# Designing a minibinder for a Paenibacillus bactofilin family protein

Target sequence: MLGKSKSASTRSIPSTDTLISYGTEMEGIIHSPSNLRIDGAFKGEIRSDGIVVIGEKGEAHSNIEAQQIIIAGKVFGELKSSGKITITPSGIVSGNCESQWLVIQEGGILNGSSQMERLEQAGDNKQKPTSKVNAEGKPNPDHKVNEKQAG

Starting binder sequence: GPPVLNLRTSNGLKLTMTAYGADYLELVSLLQEAVADDDIDYEKLSDDEIIKRIRDFFSKKPDIIVEVEDNILRLRDKKTGAEIQIEIDRQ

Predicted complex (target, then binder):
């Protein structure tokens, strides 16, 4: 546990090092066993066993495959998640999304198609009724959005 | 084969990185910190000057071994065993 200050700010997603900083462009293939965050430009292919976050200033022209995908920036390509894809209020996705869950927060944009794949591991699909774009309360611009991760 | 990443910065640096080991992405992130100086125009620096700047940054990181051979810069993380080999692109 990094820092035990439970009264301090809590992040909805465990933050790891930003792989690609704003102002940097990378091209190639990224394979990661852990979470990663992109705040710059990337072109190519991204695969992660954890969470991929495209930050607000990030732009990816890439297929992305991960356990979870969170888009606060711009993505052009196919997104495949074995769990949830979240498009935040600033996120824009142009391409196809395949996931168990698709969450489009208020302001998020999907220019393309989405397909909800059947659960691969559980036979009792816990289907959530969230197949439409909606306004979800108020925008969450602050760092205190949620606790960091599922465990 | 090992992952290859091409990196370009807004201030003129172009690198090709070949990565070894599973946890190489931490090295990539640190390399970006090492070269993230907006006051530098990397197109005006020689390869030796660029290499020196990267070595100076990592000289403060005792867990990272830095080696240079024929303009190939190698960073190896002693904690994880990961390595990246960096070539400066001048085209």
């Amino acid at each position: 546990m990094l820092g035990k200050s439970k009264s301090a700010s809590t992040r909805s997603i465990p933050s790891t090092d930003t792989l690609i900083s704003y102002g940097t462009e990378m091209e190639g293939i990224i394979h990661s066993p852990s979470n990663l965050r992109i705040d710059g430009a990337f072109k190519g292919e991204i695969r992660s066993d954890g969470i991929v976050v495209i930050g607000e200033k990030g732009e990816a022209h890439s297929n992305i495959e991960a356990q979870q995908i969170i888009i606060a920036g711009k993505v052009f390509g196919e997104l495949k998640s074995s769990g949830k894809i979240t498009i935040t209020p600033s996120g824009i996705v142009s391409g196809n999304c395949e996931s168990q869950w698709l969450v489009i927060q208020e302001g998020g944009i999907l220019n393309g198609s989405s397909q909800m794949e059947r659960l691969e591991q559980a036979g009792d699909n816990k289907q959530k009724p969230t197949s439409k774009v909606n306004a979800e309360g108020k925008p969450n611009p602050d760092h205190k959005v949620n606790e960091k991760q599922a465990g | 084969g090992p992952p290859v990443l091409n990196l370009r910065t807004s201030n003129g640096l172009k690198l090709t990185m070949t990565a070894y080991g599973a946890d190489y992405l931490e090295l990539v992130s640190l390399l970006q910190e090492a070269v993230a100086d907006d006051d530098i125009d990397y197109e005006k620096l020689s390869d030796d000057e660029i290499i020196k700047r990267i070595r100076d940054f990592f000289s403060k990181k005792p867990d990272i071994i830095v080696e240079v051979e024929d303009n190939i810069l190698r960073l190896r993380d002693k904690k994880t065993g990961a390595e990246i080999q960096i070539e400066i692109d001048r085209q």

All structures and binding outcomes here are computed predictions, plausible guesses rather than measurements.

## Step 1: Glutamate for Tyr24, isoleucine for Gln32

Q: What do glutamate in place of the binder's Tyr24 and isoleucine in place of its Gln32 do to affinity?

A: Predicted affinity falls sharply, so the starting design remains the baseline. Both original helix residues hydrogen-bond to the target's backbone, Tyr24 at His31 and Gln32 at Leu19 and Ser21. The variant has no reliable bound position, and neither change can be blamed alone.

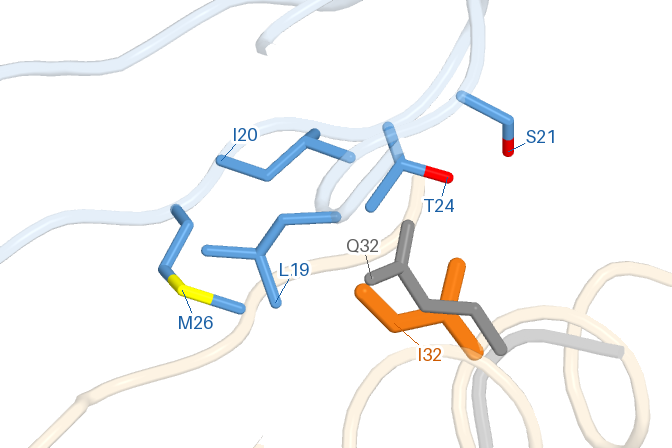
Isoleucine in place of Gln32 near target Leu19, Ile20 and Thr24, with the old side chain gray, the new one orange and target residues blue. These views use one predicted model apiece and draw its polar contacts as dashes; a bond that most other predictions lack is treated as absent in the text.

## Step 2: Lysine for Asn6, isoleucine for Val28

Q: How would lysine in place of Asn6 and isoleucine in place of Val28 alter the interaction?

A: They are predicted to strengthen it, and both enter the baseline. Lys6, on the binder's first strand, keeps the backbone hydrogen bond to target Glu27. On the helix, Ile28 still touches target Leu19 but loses Met26. These contacts do not explain the gain.

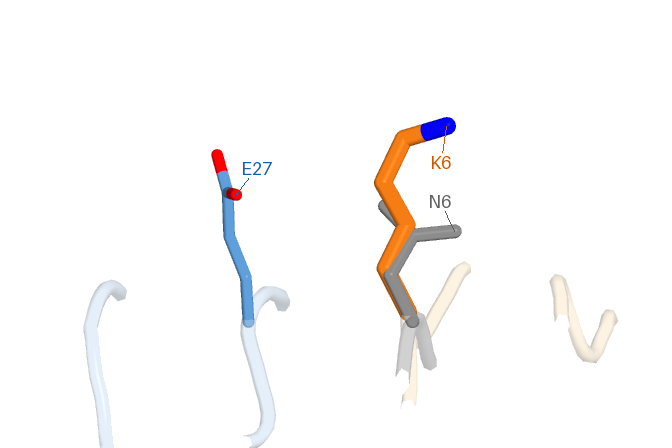
Lysine in place of Asn6, beside target Glu27.

## Step 3: Leucine for Lys6, phenylalanine for Arg8

Q: Does a variant with leucine in place of Lys6 and phenylalanine in place of Arg8 outperform the baseline?

A: No, its modelled binding is far weaker, with no dependable pose. The original residues pair backbone to backbone with target Glu27 and Glu25, and their positive charges may suit that acidic strand better than hydrophobic groups do.

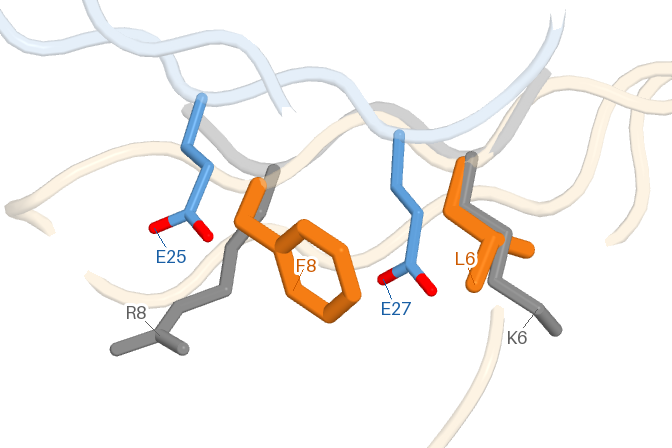
Leucine in place of Lys6 and phenylalanine in place of Arg8, with target Glu25 and Glu27.

## Step 4: Histidine for Leu5, tryptophan for Gln32

Q: Histidine in place of Leu5, tryptophan in place of Gln32: good idea or bad?

A: Predicted binding drops steeply, and the binder's placement becomes uncertain. In the baseline, Leu5 rests against target Met26 and Gly28, and Gln32 against target Ile20. Histidine may be too polar, or tryptophan too bulky.

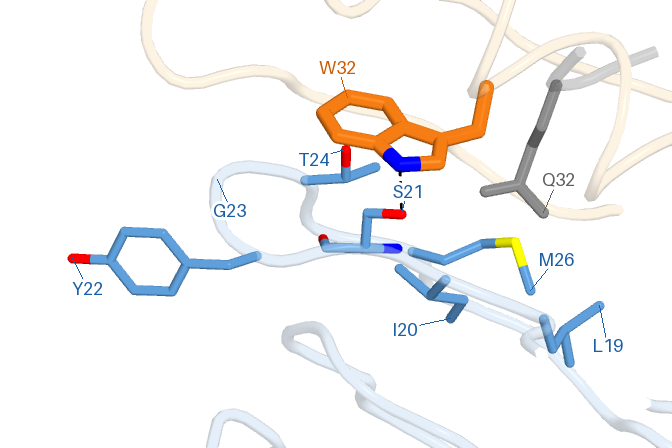
Tryptophan in place of Gln32, with target Leu19 through Thr24 and Met26.

## Step 5: Phenylalanine for Leu5, glutamate for Arg8

Q: Is binding worse with phenylalanine in place of Leu5 and glutamate in place of Arg8?

A: Yes, it is predicted to be worse. Phe5 keeps leucine's contacts and adds target Ile29 and Ile30. Glu8 retains the backbone bond but brings a negative charge close to target Glu25, and that repulsion plausibly outweighs the extra packing.

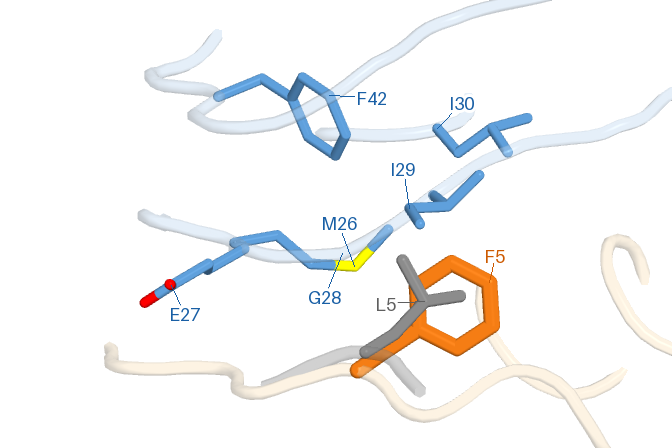
Phenylalanine in place of Leu5, with target Met26 through Ile30 and Phe42.

## Step 6: Methionine for Leu5, phenylalanine for Leu25

Q: Are methionine in place of Leu5 and phenylalanine in place of Leu25 worth pursuing?

A: Not together, as computed binding is much weaker. Met5 keeps target Met26 but loses Gly28, while Phe25 on the helix trades target Ile30 for Leu36. Either shift could loosen the fit.

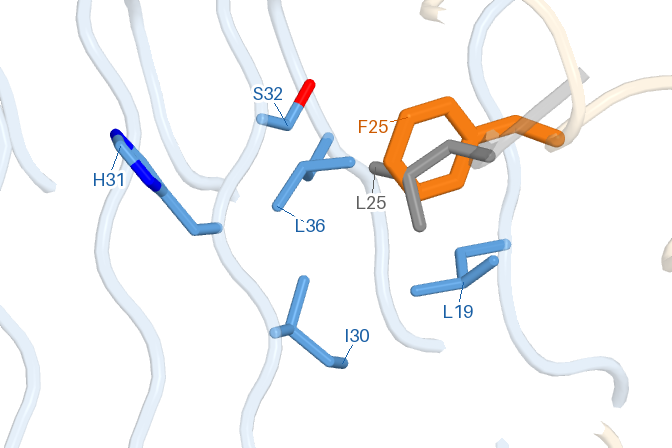
Phenylalanine in place of Leu25, with target Leu19, Ile30, Ser32 and Leu36.

## Step 7: Glutamine for Lys6, aspartate for Tyr24

Q: How does affinity respond to glutamine in place of Lys6 and aspartate in place of Tyr24?

A: Expected affinity decreases greatly. Gln6 preserves the backbone bond to target Glu27, but Asp24 loses tyrosine's bond to target His31 and finds no lasting partner. Losing the ring, or making the binder more negative near an acidic strand, may be responsible.

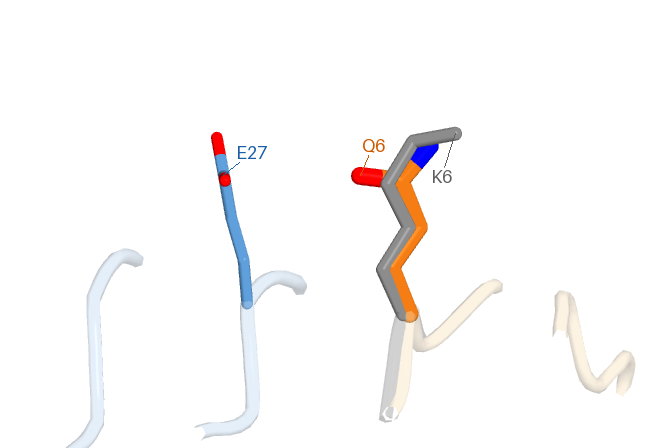
Glutamine in place of Lys6, beside target Glu27.

## Step 8: Arginine for Leu7, glutamine for Arg8

Q: What would arginine in place of Leu7 and glutamine in place of Arg8 do to the interaction?

A: They would weaken it severely in the prediction, which yields no trustworthy complex. In the baseline, Leu7 lies against target Thr24 and Arg8 against target Glu25. Moving the charge along by one residue probably puts it in a packing site and takes it away from the glutamate.

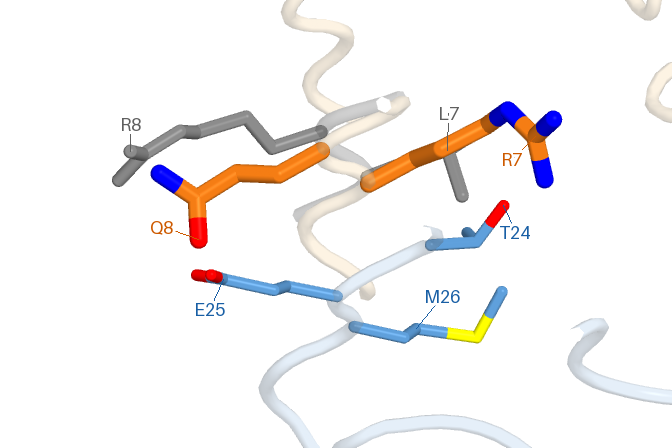
Arginine in place of Leu7 and glutamine in place of Arg8, overlaid on the baseline pose with target Thr24, Glu25 and Met26.

## Step 9: Histidine for Arg8, aspartate for Ile28

Q: Do histidine in place of Arg8 and aspartate in place of Ile28 beat the baseline?

A: No, predicted binding is far poorer, with no settled pose. Ile28 contacts target Leu19, where burying a carboxylate is likely costly. Histidine also gives up most of the positive charge beside target Glu25.

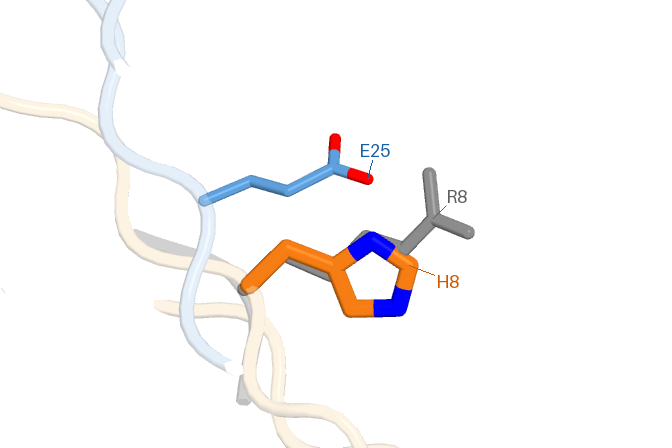
Histidine in place of Arg8, beside target Glu25.

## Step 10: Glutamate for Leu5, phenylalanine for Tyr24

Q: Glutamate in place of Leu5, phenylalanine in place of Tyr24: help or harm?

A: Modelled binding suffers heavily, and the binder cannot be placed with confidence. Glutamate would bring charge to leucine's nonpolar contact with target Met26, while phenylalanine lacks the hydroxyl for bonding to target His31. The charge seems the likelier cause, though it is not tested alone.

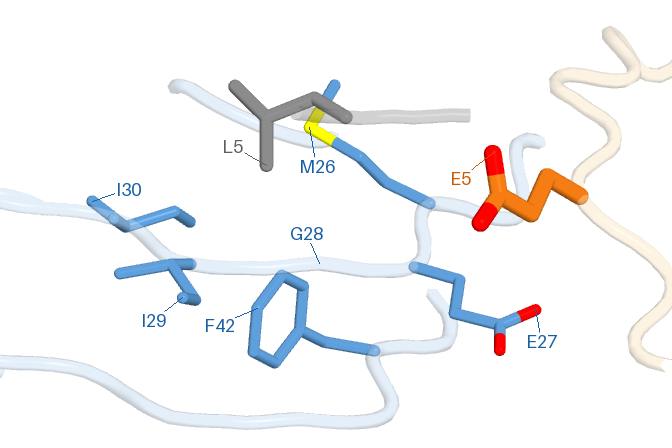
Glutamate in place of Leu5, overlaid on the baseline pose with target Met26 through Ile30 and Phe42.

## Step 11: Phenylalanine for Val4, aspartate for Ser29

Q: With phenylalanine in place of Val4 and aspartate in place of Ser29, does the binder fall behind the baseline?

A: Yes, it is expected to bind less well. Before and after, binder position 4 only grazes target Glu27 through Ile29, and binder position 29 only brushes the target loop around Leu19. Such light contacts leave the loss unexplained.

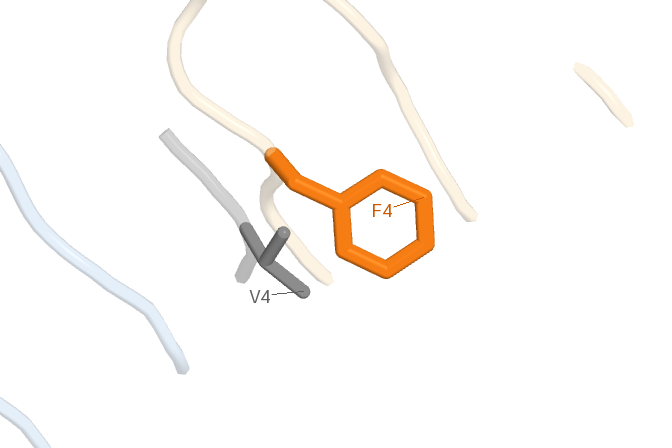
Phenylalanine in place of Val4, with no target residue near enough to draw.

## Step 12: Asparagine for Leu7, tryptophan for Gln32

Q: Is a variant with asparagine in place of Leu7 and tryptophan in place of Gln32 worth keeping?

A: No, computed binding is far worse, and no convincing complex emerges. Asparagine puts a polar group where leucine meets target Thr24. Tryptophan replaces the glutamine bonded to target Leu19 and may crowd that loop, which would also fit step 4.

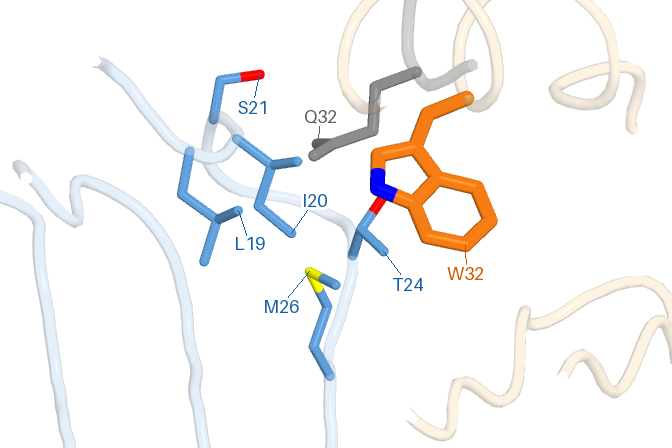
Tryptophan in place of Gln32, with target Leu19, Ile20, Ser21, Thr24 and Met26.

## Step 13: Tyrosine for Leu5, asparagine for Lys6

Q: What is the effect on affinity of tyrosine in place of Leu5 and asparagine in place of Lys6?

A: Predicted affinity increases, and both changes join the baseline. Tyr5 keeps target Met26 and Gly28, reaches Ile30 and hydrogen-bonds to the backbone of Ile29. The restored Asn6 still pairs with target Glu27, so tyrosine is the likelier, though unproven, source of the gain. Binder Tyr24 meanwhile loses its bond to target His31, suggesting that this bond is dispensable.

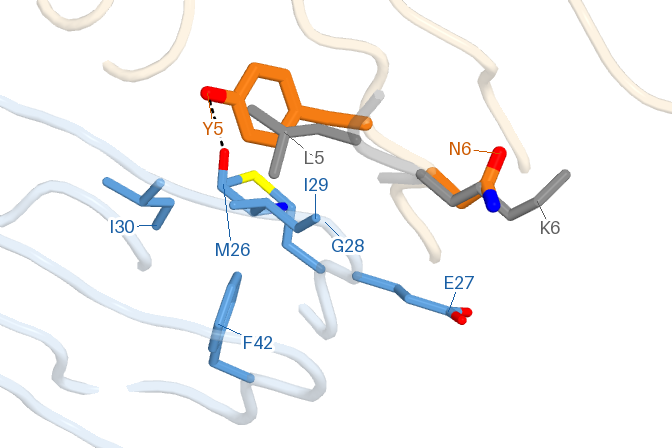
Tyrosine in place of Leu5 and asparagine in place of Lys6, with target Met26 through Ile30 and Phe42.

## Step 14: Leucine for Tyr5, valine for Gln32

Q: How would leucine in place of Tyr5 and valine in place of Gln32 affect the interaction?

A: They are predicted to weaken it greatly. Leu5 gives up target Ile30 and the hydrogen bond to Ile29. Val32 keeps target Thr24 but loses Ile20 and the bonds to Leu19 and Ser21. Both the strand and the helix appear to lose grip.

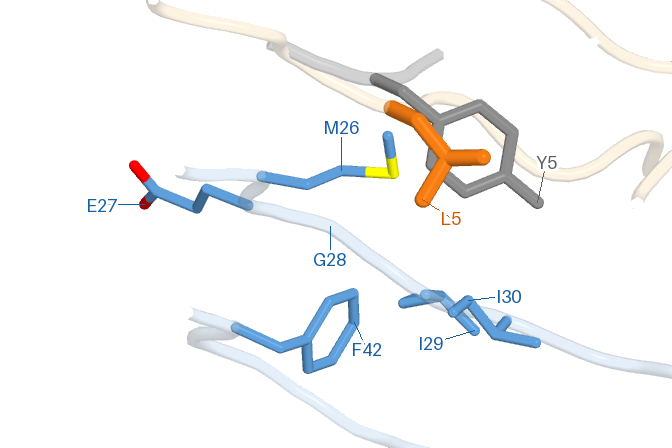
Leucine in place of Tyr5, with target Met26 through Ile30 and Phe42.

## Step 15: Asparagine for Arg8, methionine for Leu25

Q: Do asparagine in place of Arg8 and methionine in place of Leu25 outperform the baseline?

A: No, modelled binding is weaker. Leu25 touches only target Leu19 in this baseline, and Met25 adds target Ser32 and Leu36. Asn8 keeps the backbone bond to target Glu25. The contacts show no obvious loss, but arginine's charge may be missed.

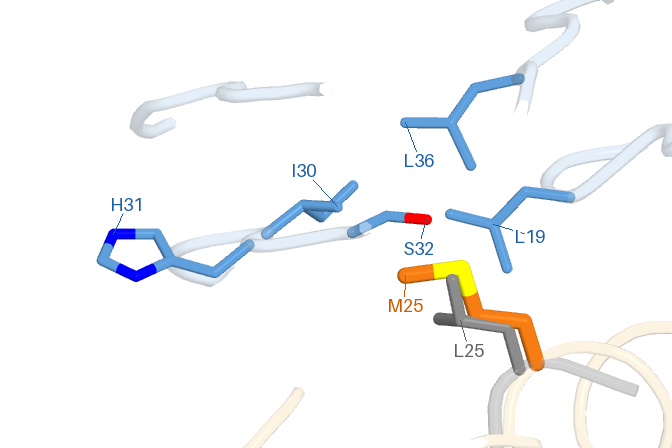
Methionine in place of Leu25, with target Leu19, Ile30, Ser32 and Leu36.

## Step 16: Alanine for Ser29, isoleucine for Gln32

Q: Alanine in place of Ser29, isoleucine in place of Gln32: good idea or bad?

A: Predicted affinity rises, and both changes are kept. Hydrogen bonds to the target backbone at Thr18, Leu19 and Ser21 disappear. Ala29 now sits against target Leu19, Ile32 holds target Ile20 and Thr24, and binder Leu7 and Leu25 regain contacts. Nonpolar packing apparently repays the lost bonds. Ile32 also appeared in step 1, so that loss may reflect Glu24 or the different baseline.

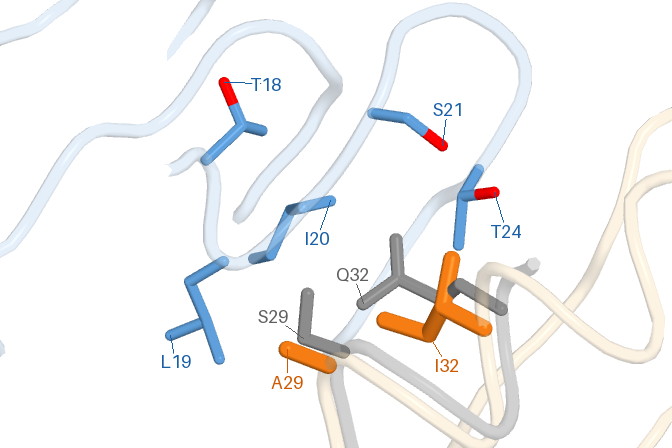
Alanine in place of Ser29 and isoleucine in place of Gln32, with target Thr18 through Ser21 and Thr24.

## The resulting design

The best design overall is the one from step 16: GPPVYNLRTSNGLKLTMTAYGADYLELIALLIEAVADDDIDYEKLSDDEIIKRIRDFFSKKPDIIVEVEDNILRLRDKKTGAEIQIEIDRQ

It differs from the start at Tyr5, Ile28, Ala29 and Ile32, and is predicted to bind far better, with a confidently modelled interface.

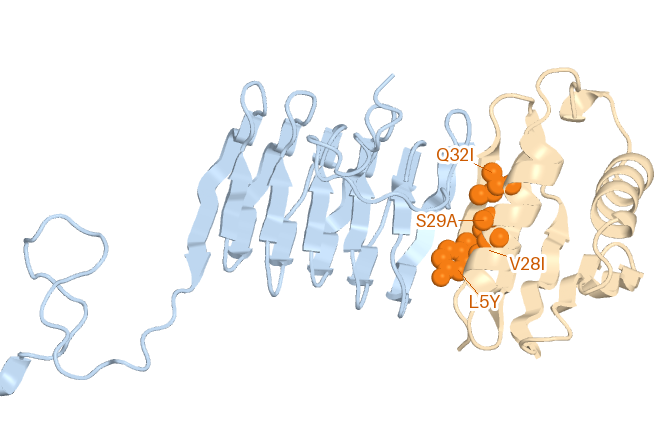
The final complex, with the target pale blue, the binder pale orange and side chains that differ from the start as orange spheres.

## What this target wants from a binder

The predictions favor a binder strand and adjoining loop whose backbone at positions 6, 8 and 10 bonds to target Glu27, Glu25 and Gly23. Binder position 5 does best with tyrosine, which offers both a ring and a hydrogen bond. Position 6 accepts asparagine or lysine, and position 7 suits leucine against target Thr24 and Met26. Arginine is favored at position 8, as every variant replacing it fares worse.

On the binder's helix, the predictions favor aliphatic side chains: Leu25, Ile28 and a small Ala29 around target Leu19, and Ile32 against target Ile20 and Thr24. Keeping Tyr24 is the cautious choice, although its hydrogen bond does not persist.

They disfavor acidic residues at binder positions 5, 8, 24, 28 and 29, polar or charged ones at 7, and bulky rings at 25 and 32, where valine may also be too short to replace isoleucine. Because the changes all come in pairs, each preference remains an inference.